The binder covers a mostly helical patch of a manganese transport regulator from Ruminiclostridium cellobioparum, where acidic side chains surround an exposed tryptophan and a leucine. The binder is an 83-residue minibinder. All structures and binding outcomes here are computational estimates, and none has been measured.

Target sequence: MMDKLSFTMENYLEAVYELSGESGSVRLTDVAAWMNVTKSTANTAMSILAQKGLITNEKYQQIYLTDAGLETAGIISEKHHIIQRFFTDVLRIDDGTADTDACAIEHVISGKSVTAMRDFLKDFSKNSKI

Starting binder: SSSRLEVEVEGDIITIRARGRELVTRYKDPEKAAQAARILRGLAERRGDPVEALRRFIARLPQLFEDPEEARRLFEEFIRALQ

Mutations are always in the binder, and each step builds on the best design so far.

Q: Glu52, in the binder's second helix, only grazes the target's His81 and Gln84. If I'm choosing what to order, should I expect Glu52Arg to bind better or worse than the starting design?

A: Better, by prediction, and it becomes the best design so far. Arg52 hydrogen-bonds to His81, and binder Leu43 gains contact with target Glu18. A long, positive side chain probably suits this acidic surface.

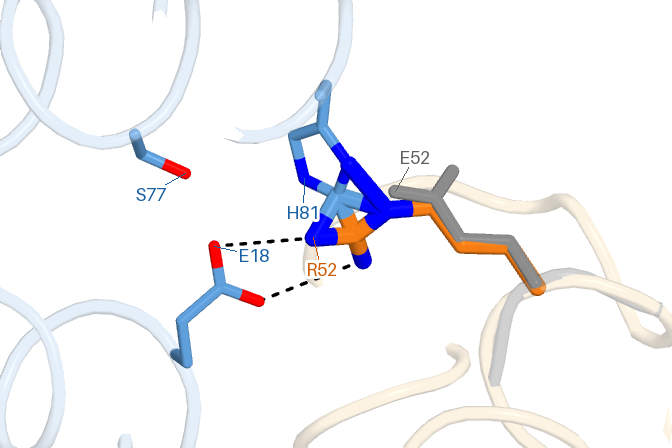
Glu52Arg near target Glu18, Ser77 and His81, with the old side chain gray, the new one orange and target residues blue. Here and below, any dashes link polar atoms that lie close in one sampled model; some don't hold up in repeat predictions, and the text doesn't count them.

Q: The binder's loop residue Arg47 forms salt bridges with target Glu18 and Glu78 and rests against His81. Does Arg47Tyr make a stronger binder?

A: No, the prediction is about equal, so Arg47 stays. Tyrosine hydrogen-bonds to Glu18, which may offset the lost salt bridges.

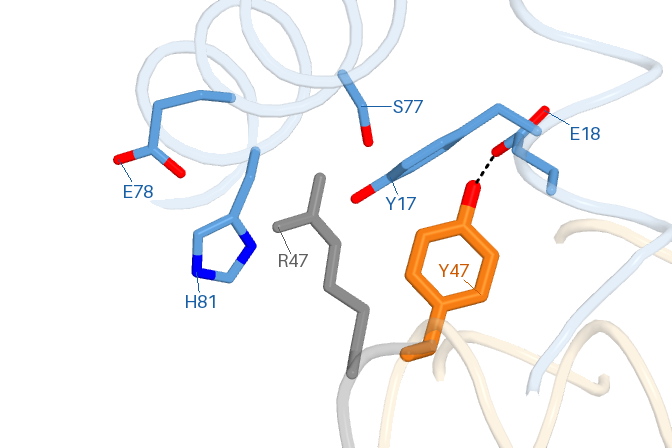
Arg47Tyr with target Glu18, Glu78 and His81.

Q: Leu61, in a binder loop, nestles against target Ala33 and Trp34. Is Leu61Tyr worse at binding?

A: Yes, it is predicted to be far worse and is dropped. No reliable bound arrangement emerges. The aromatic ring may be too bulky for this spot.

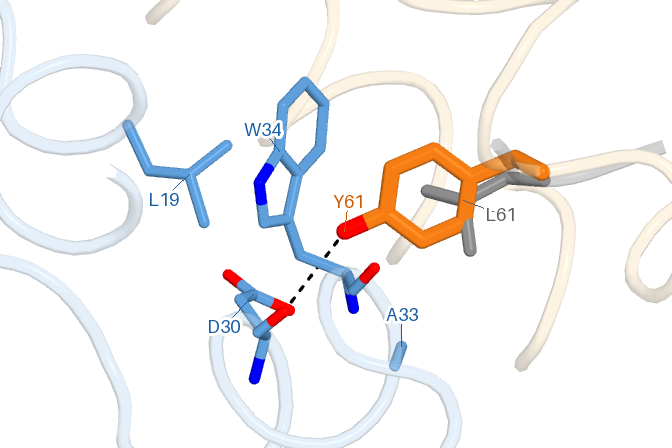
Leu61Tyr with target Ala33 and Trp34.

Q: Binder Ser1 has no lasting contact, Gln35 in the first helix hydrogen-bonds to target Asp30, and Arg52 to target His81. Do Ser1Gly, Gln35Lys and Arg52Glu together help or hurt?

A: Predicted binding drops, and the set is discarded. Gly1 stays clear, while Lys35 gives up the Asp30 bond and leans on target Ala33. Glu52 still bonds to His81 and adds a salt bridge to target Arg85. Undoing the first step plausibly contributes, though Lys35 may share the cost.

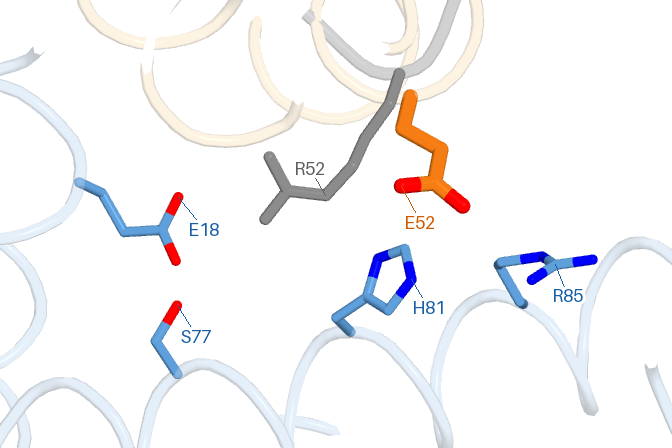
Arg52Glu with target His81 and Arg85.

Q: Ser2Pro alters a binder loop residue with no stable contact, while Arg47Tyr replaces the arginine bridging target Glu18 and Glu78. Is the pair stronger than the best design so far?

A: No, it is computed to be equivalent and is not kept. Pro2 makes no contact, and Tyr47 both bonds to and lies against Glu18, apparently another even trade.

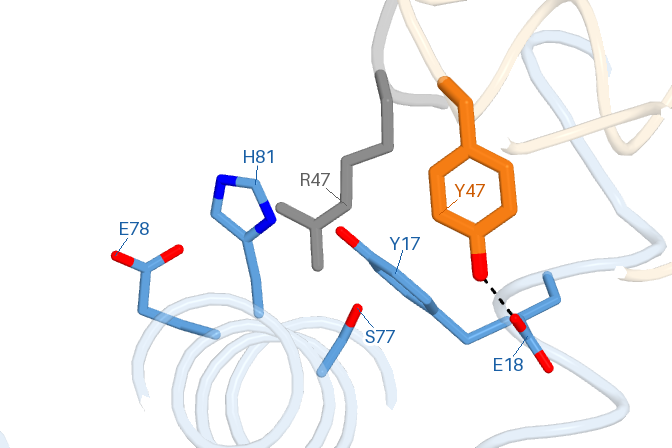
Arg47Tyr with target Glu18, Ser77 and Glu78.

Q: Leu43, in the binder's first helix, touches target Glu18, Leu19 and Trp34. Arg52 bonds to target His81, and Ala59 in the second helix has no regular partner. Do Leu43Gly, Arg52Glu and Ala59Glu weaken binding?

A: Yes, greatly in the prediction, so all are rejected. The complex cannot be modelled with confidence. Glycine removes a hydrophobic side chain and can destabilize a helix, and the glutamates bring negative charge toward an acidic surface. Any of these could be responsible.

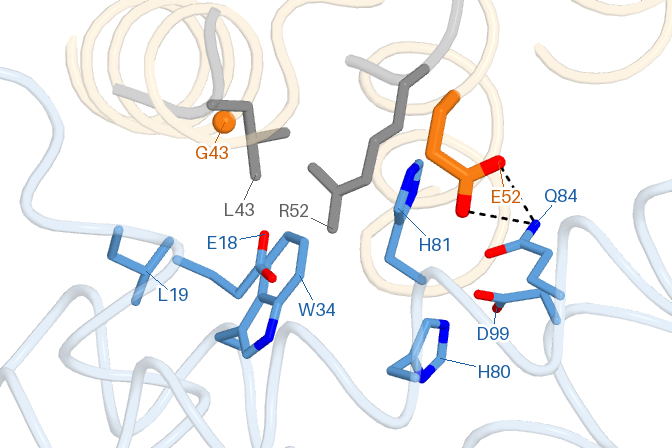
Arg52Glu and Leu43Gly with target Glu18, Leu19, Trp34 and His81.

Q: Binder Arg47 pairs with target Glu18 and Glu78, Leu54 in the second helix makes no consistent contact, and Leu61 sits on target Ala33 and Trp34. Would Arg47Tyr, Leu54Ala and Leu61Ile bind better or worse?

A: Predicted binding improves, and all three are carried forward. Tyr47 hydrogen-bonds to target Glu18 and Ser77, Ile61 keeps leucine's partners, and Ala54 stays off the target. Binder Arg52 also gains bonds to Ser77, and binder Arg4 a salt bridge to target Glu22. Binder Leu43 loses target Leu19, and binder Arg60 loses a bond to Trp34's backbone. Since Tyr47 alone was neutral, the combination may settle the binder slightly differently.

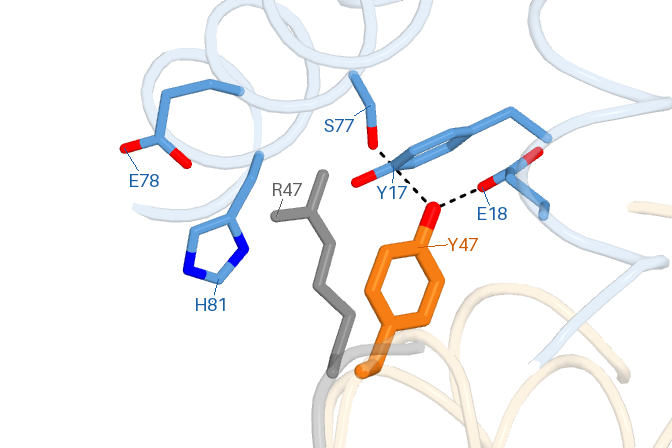
Arg47Tyr with target Glu18 and Ser77.

Q: Binder Arg52 now bonds to target Ser77 and His81, Arg60 in the second helix touches target Trp34, and Ile61 touches Ala33 and Trp34. Do Arg52Asn, Arg60Ile and Ile61Met strengthen binding?

A: No, the variant is predicted to be much weaker and is set aside. Asn52 retains His81 but loses Ser77. Ile60 contacts Trp34 and target Asp99, and Met61 keeps isoleucine's partners. Binder Tyr47 shifts from Ser77 to His81, and binder Gln63 loses its bond to Ala33's backbone. The lost hydrogen bonds and two lost positive charges may both matter.

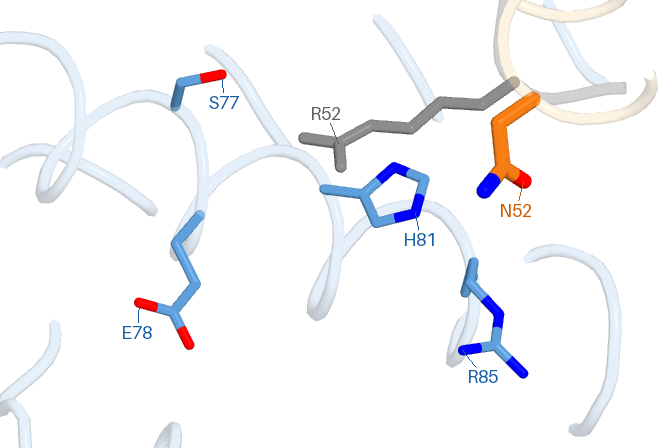
Arg52Asn with target Ser77 and His81.

Q: In the binder's first helix, Glu45 lies along target Gly21 and Glu22, bonding to the latter's backbone. Arg46 bonds to target Ser20 and the Tyr17 backbone, and touches Glu18. Is Glu45Ala with Arg46Glu worse?

A: Yes, far worse by computation, and neither is kept. There is no dependable model of the complex. Glu46 probably cannot replace arginine's hydrogen-bond donors and may repel Glu18, though losing Glu45 could also count.

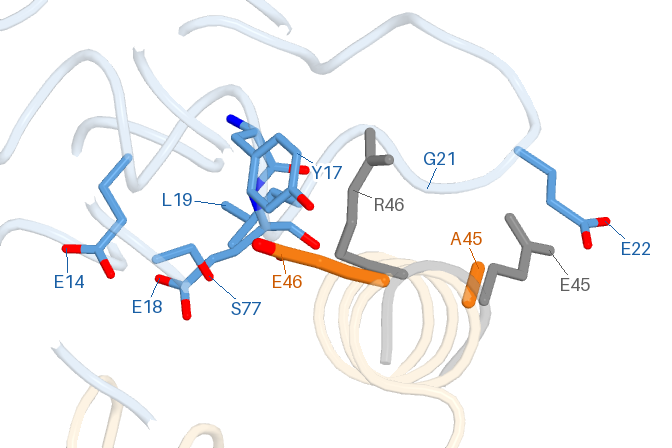
Arg46Glu and Glu45Ala, placed in the earlier design's pose, with target Tyr17, Glu18, Gly21 and Glu22.

Q: Arg38, in the binder's first helix, forms a salt bridge with target Asp30 and lies against target Arg27 despite their like charges. Would Arg38His be a better or worse order?

A: Predicted binding falls sharply, so Arg38 stays. Histidine still touches Arg27 but loses the salt bridge. Being shorter and mostly neutral, it is probably a poor partner for Asp30.

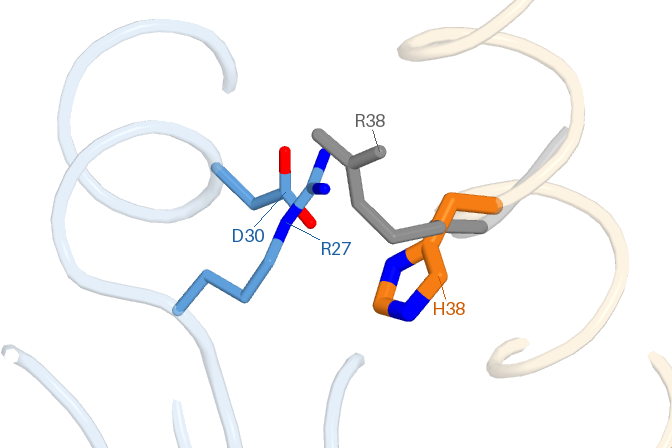
Arg38His with target Arg27 and Asp30.

Q: Binder Leu43 touches target Glu18 and Trp34. Arg56, in the second helix, bridges target Glu18 and Asp99 and contacts Trp34 and His80. Arg72, in the third helix, has no fixed partner. Do Leu43Val, Arg56Glu and Arg72Gln give stronger binding?

A: No, much weaker binding is predicted, and the set is dropped. The binder sits differently, and none of the new residues holds a contact. Placing glutamate between two acids is a likely cause, although the shorter valine may contribute.

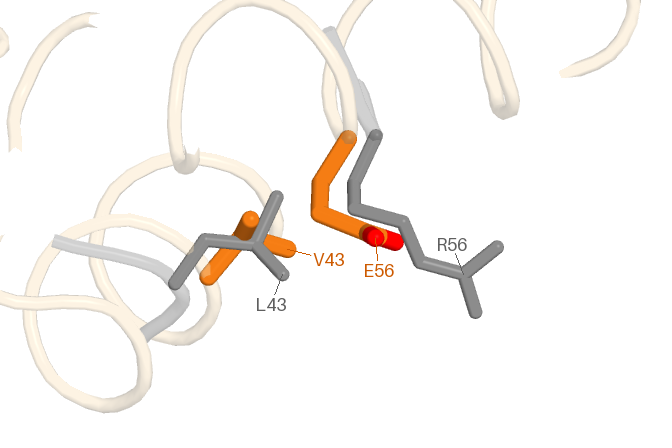
The binder mutations Arg56Glu and Leu43Val, with the old binder overlaid on the new pose.

Q: Ile39, in the binder's first helix, rests on target Leu19, Asp30 and Trp34, while Ile79 in the third helix just brushes target Asp95. Is Ile39Met with Ile79Val worse?

A: No, it is predicted to be better and becomes the best design so far. Met39 keeps the same partners, Val79 has none, and binder Leu43 gains a backbone-to-backbone hydrogen bond with target Glu18. Flexible methionine may fit the hydrophobic patch more closely, but neither mutation is tested alone.

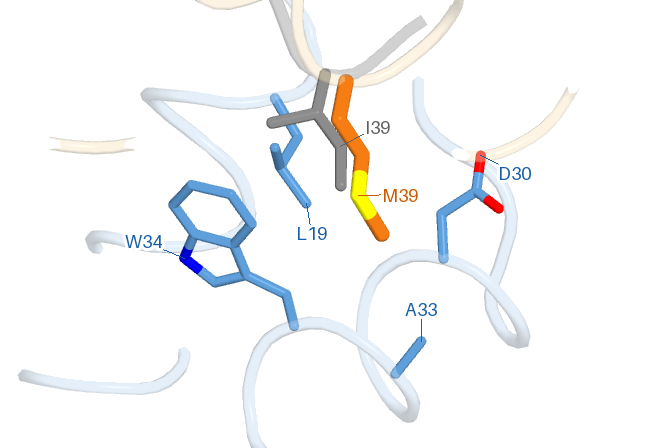
Ile39Met with target Leu19, Asp30 and Trp34.

Q: Binder Arg60 lies on target Trp34, and the loop residue Gln63 bonds to the backbone of target Ala33. Should I expect better or worse from Arg60Trp with Gln63Ser?

A: Worse, as modelled, so neither is adopted. Trp60 still touches Trp34, but Ser63 loses its contact, perhaps because it is too short. Binder Arg55 also stops pressing against target Asp95.

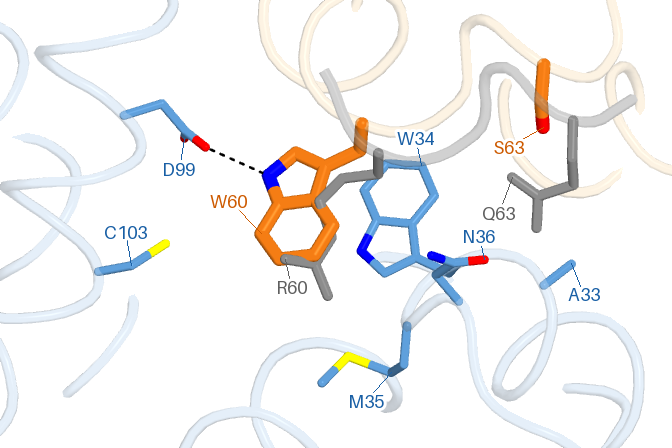
Arg60Trp and Gln63Ser with target Ala33 and Trp34.

Q: Binder Ala18 in a strand, Ala44 in the first helix and Val51 in the second all lack lasting target contacts. Do Ala18Ser, Ala44Ser and Val51Glu make a stronger binder?

A: No, predicted binding is about the same, and they are not kept. The new side chains also stay off the target, which probably explains the tolerance.

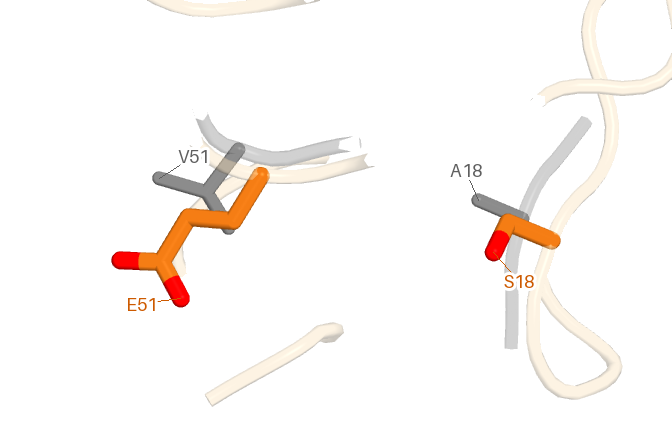
The binder mutations Ala18Ser and Val51Glu, with no target residue close enough to draw.

Q: Arg55, in the binder's second helix, lies against target Asp95 and forms a salt bridge with it. Is Arg55Asp worse?

A: Yes, it is predicted to be worse, and Arg55 stays. Asp55 loses the contact, as might be expected when a short acid faces another acid.

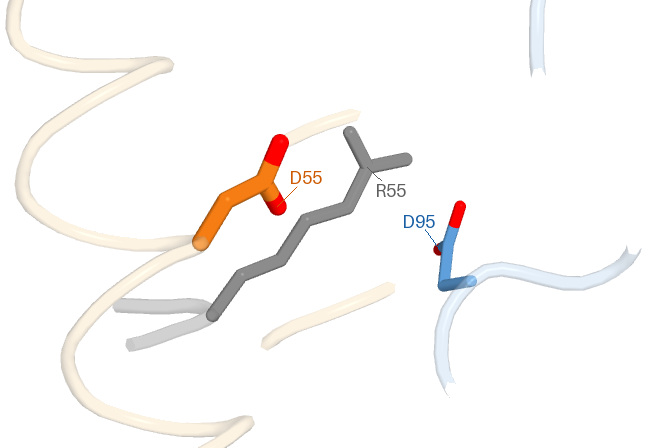
Arg55Asp with target Asp95.

Q: Binder Tyr47 hydrogen-bonds to target Glu18 and Ser77. Does Tyr47Glu bind better or worse?

A: Predicted binding drops steeply, and Tyr47 is retained. No trustworthy bound structure is found. Arginine and tyrosine can both donate a hydrogen bond to Glu18, whereas glutamate probably repels it.

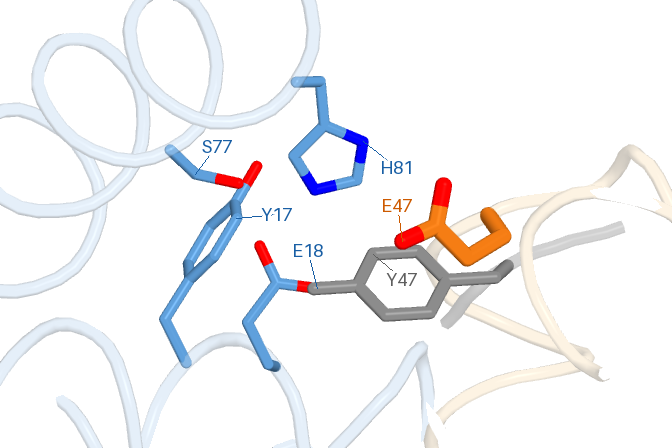
Tyr47Glu with target Glu18 and Ser77.

The best design overall carries Ile39Met, Arg47Tyr, Glu52Arg, Leu54Ala, Leu61Ile and Ile79Val. It is predicted to bind far better than the starting design, with a confidently modelled interface.

Final binder: SSSRLEVEVEGDIITIRARGRELVTRYKDPEKAAQAARMLRGLAERYGDPVRAARRFIARIPQLFEDPEEARRLFEEFVRALQ

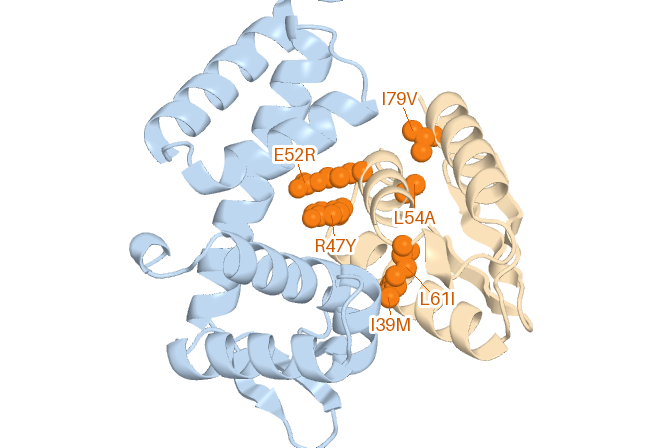
The whole final complex, with the target pale blue, the binder pale orange and side chains that differ from the start as orange spheres.

Q: What does this target want from a binder?

A: The predictions favor positive charges and hydrogen-bond donors around a hydrophobic center. Single mutations support arginine at binder position 38 for target Asp30, at 52 near Ser77 and His81, and at 55 for Asp95. Position 47 accepts tyrosine or arginine facing target Glu18. Combined mutations suggest keeping binder Arg46 by target Tyr17 and Ser20, and Arg56 between Glu18 and Asp99.

Around the target's Trp34, the models favor medium-sized nonpolar side chains: methionine at binder position 39, leucine at 43, and isoleucine or leucine at 61. Binder Gln35, Glu45, Arg60 and Gln63 line the rim and seem worth keeping, though none is changed alone.

The predictions argue against acids at binder positions 47, 52 and 55, histidine at 38 and tyrosine at 61. With less certainty, they also argue against acids at 46 and 56 and a smaller side chain at 43.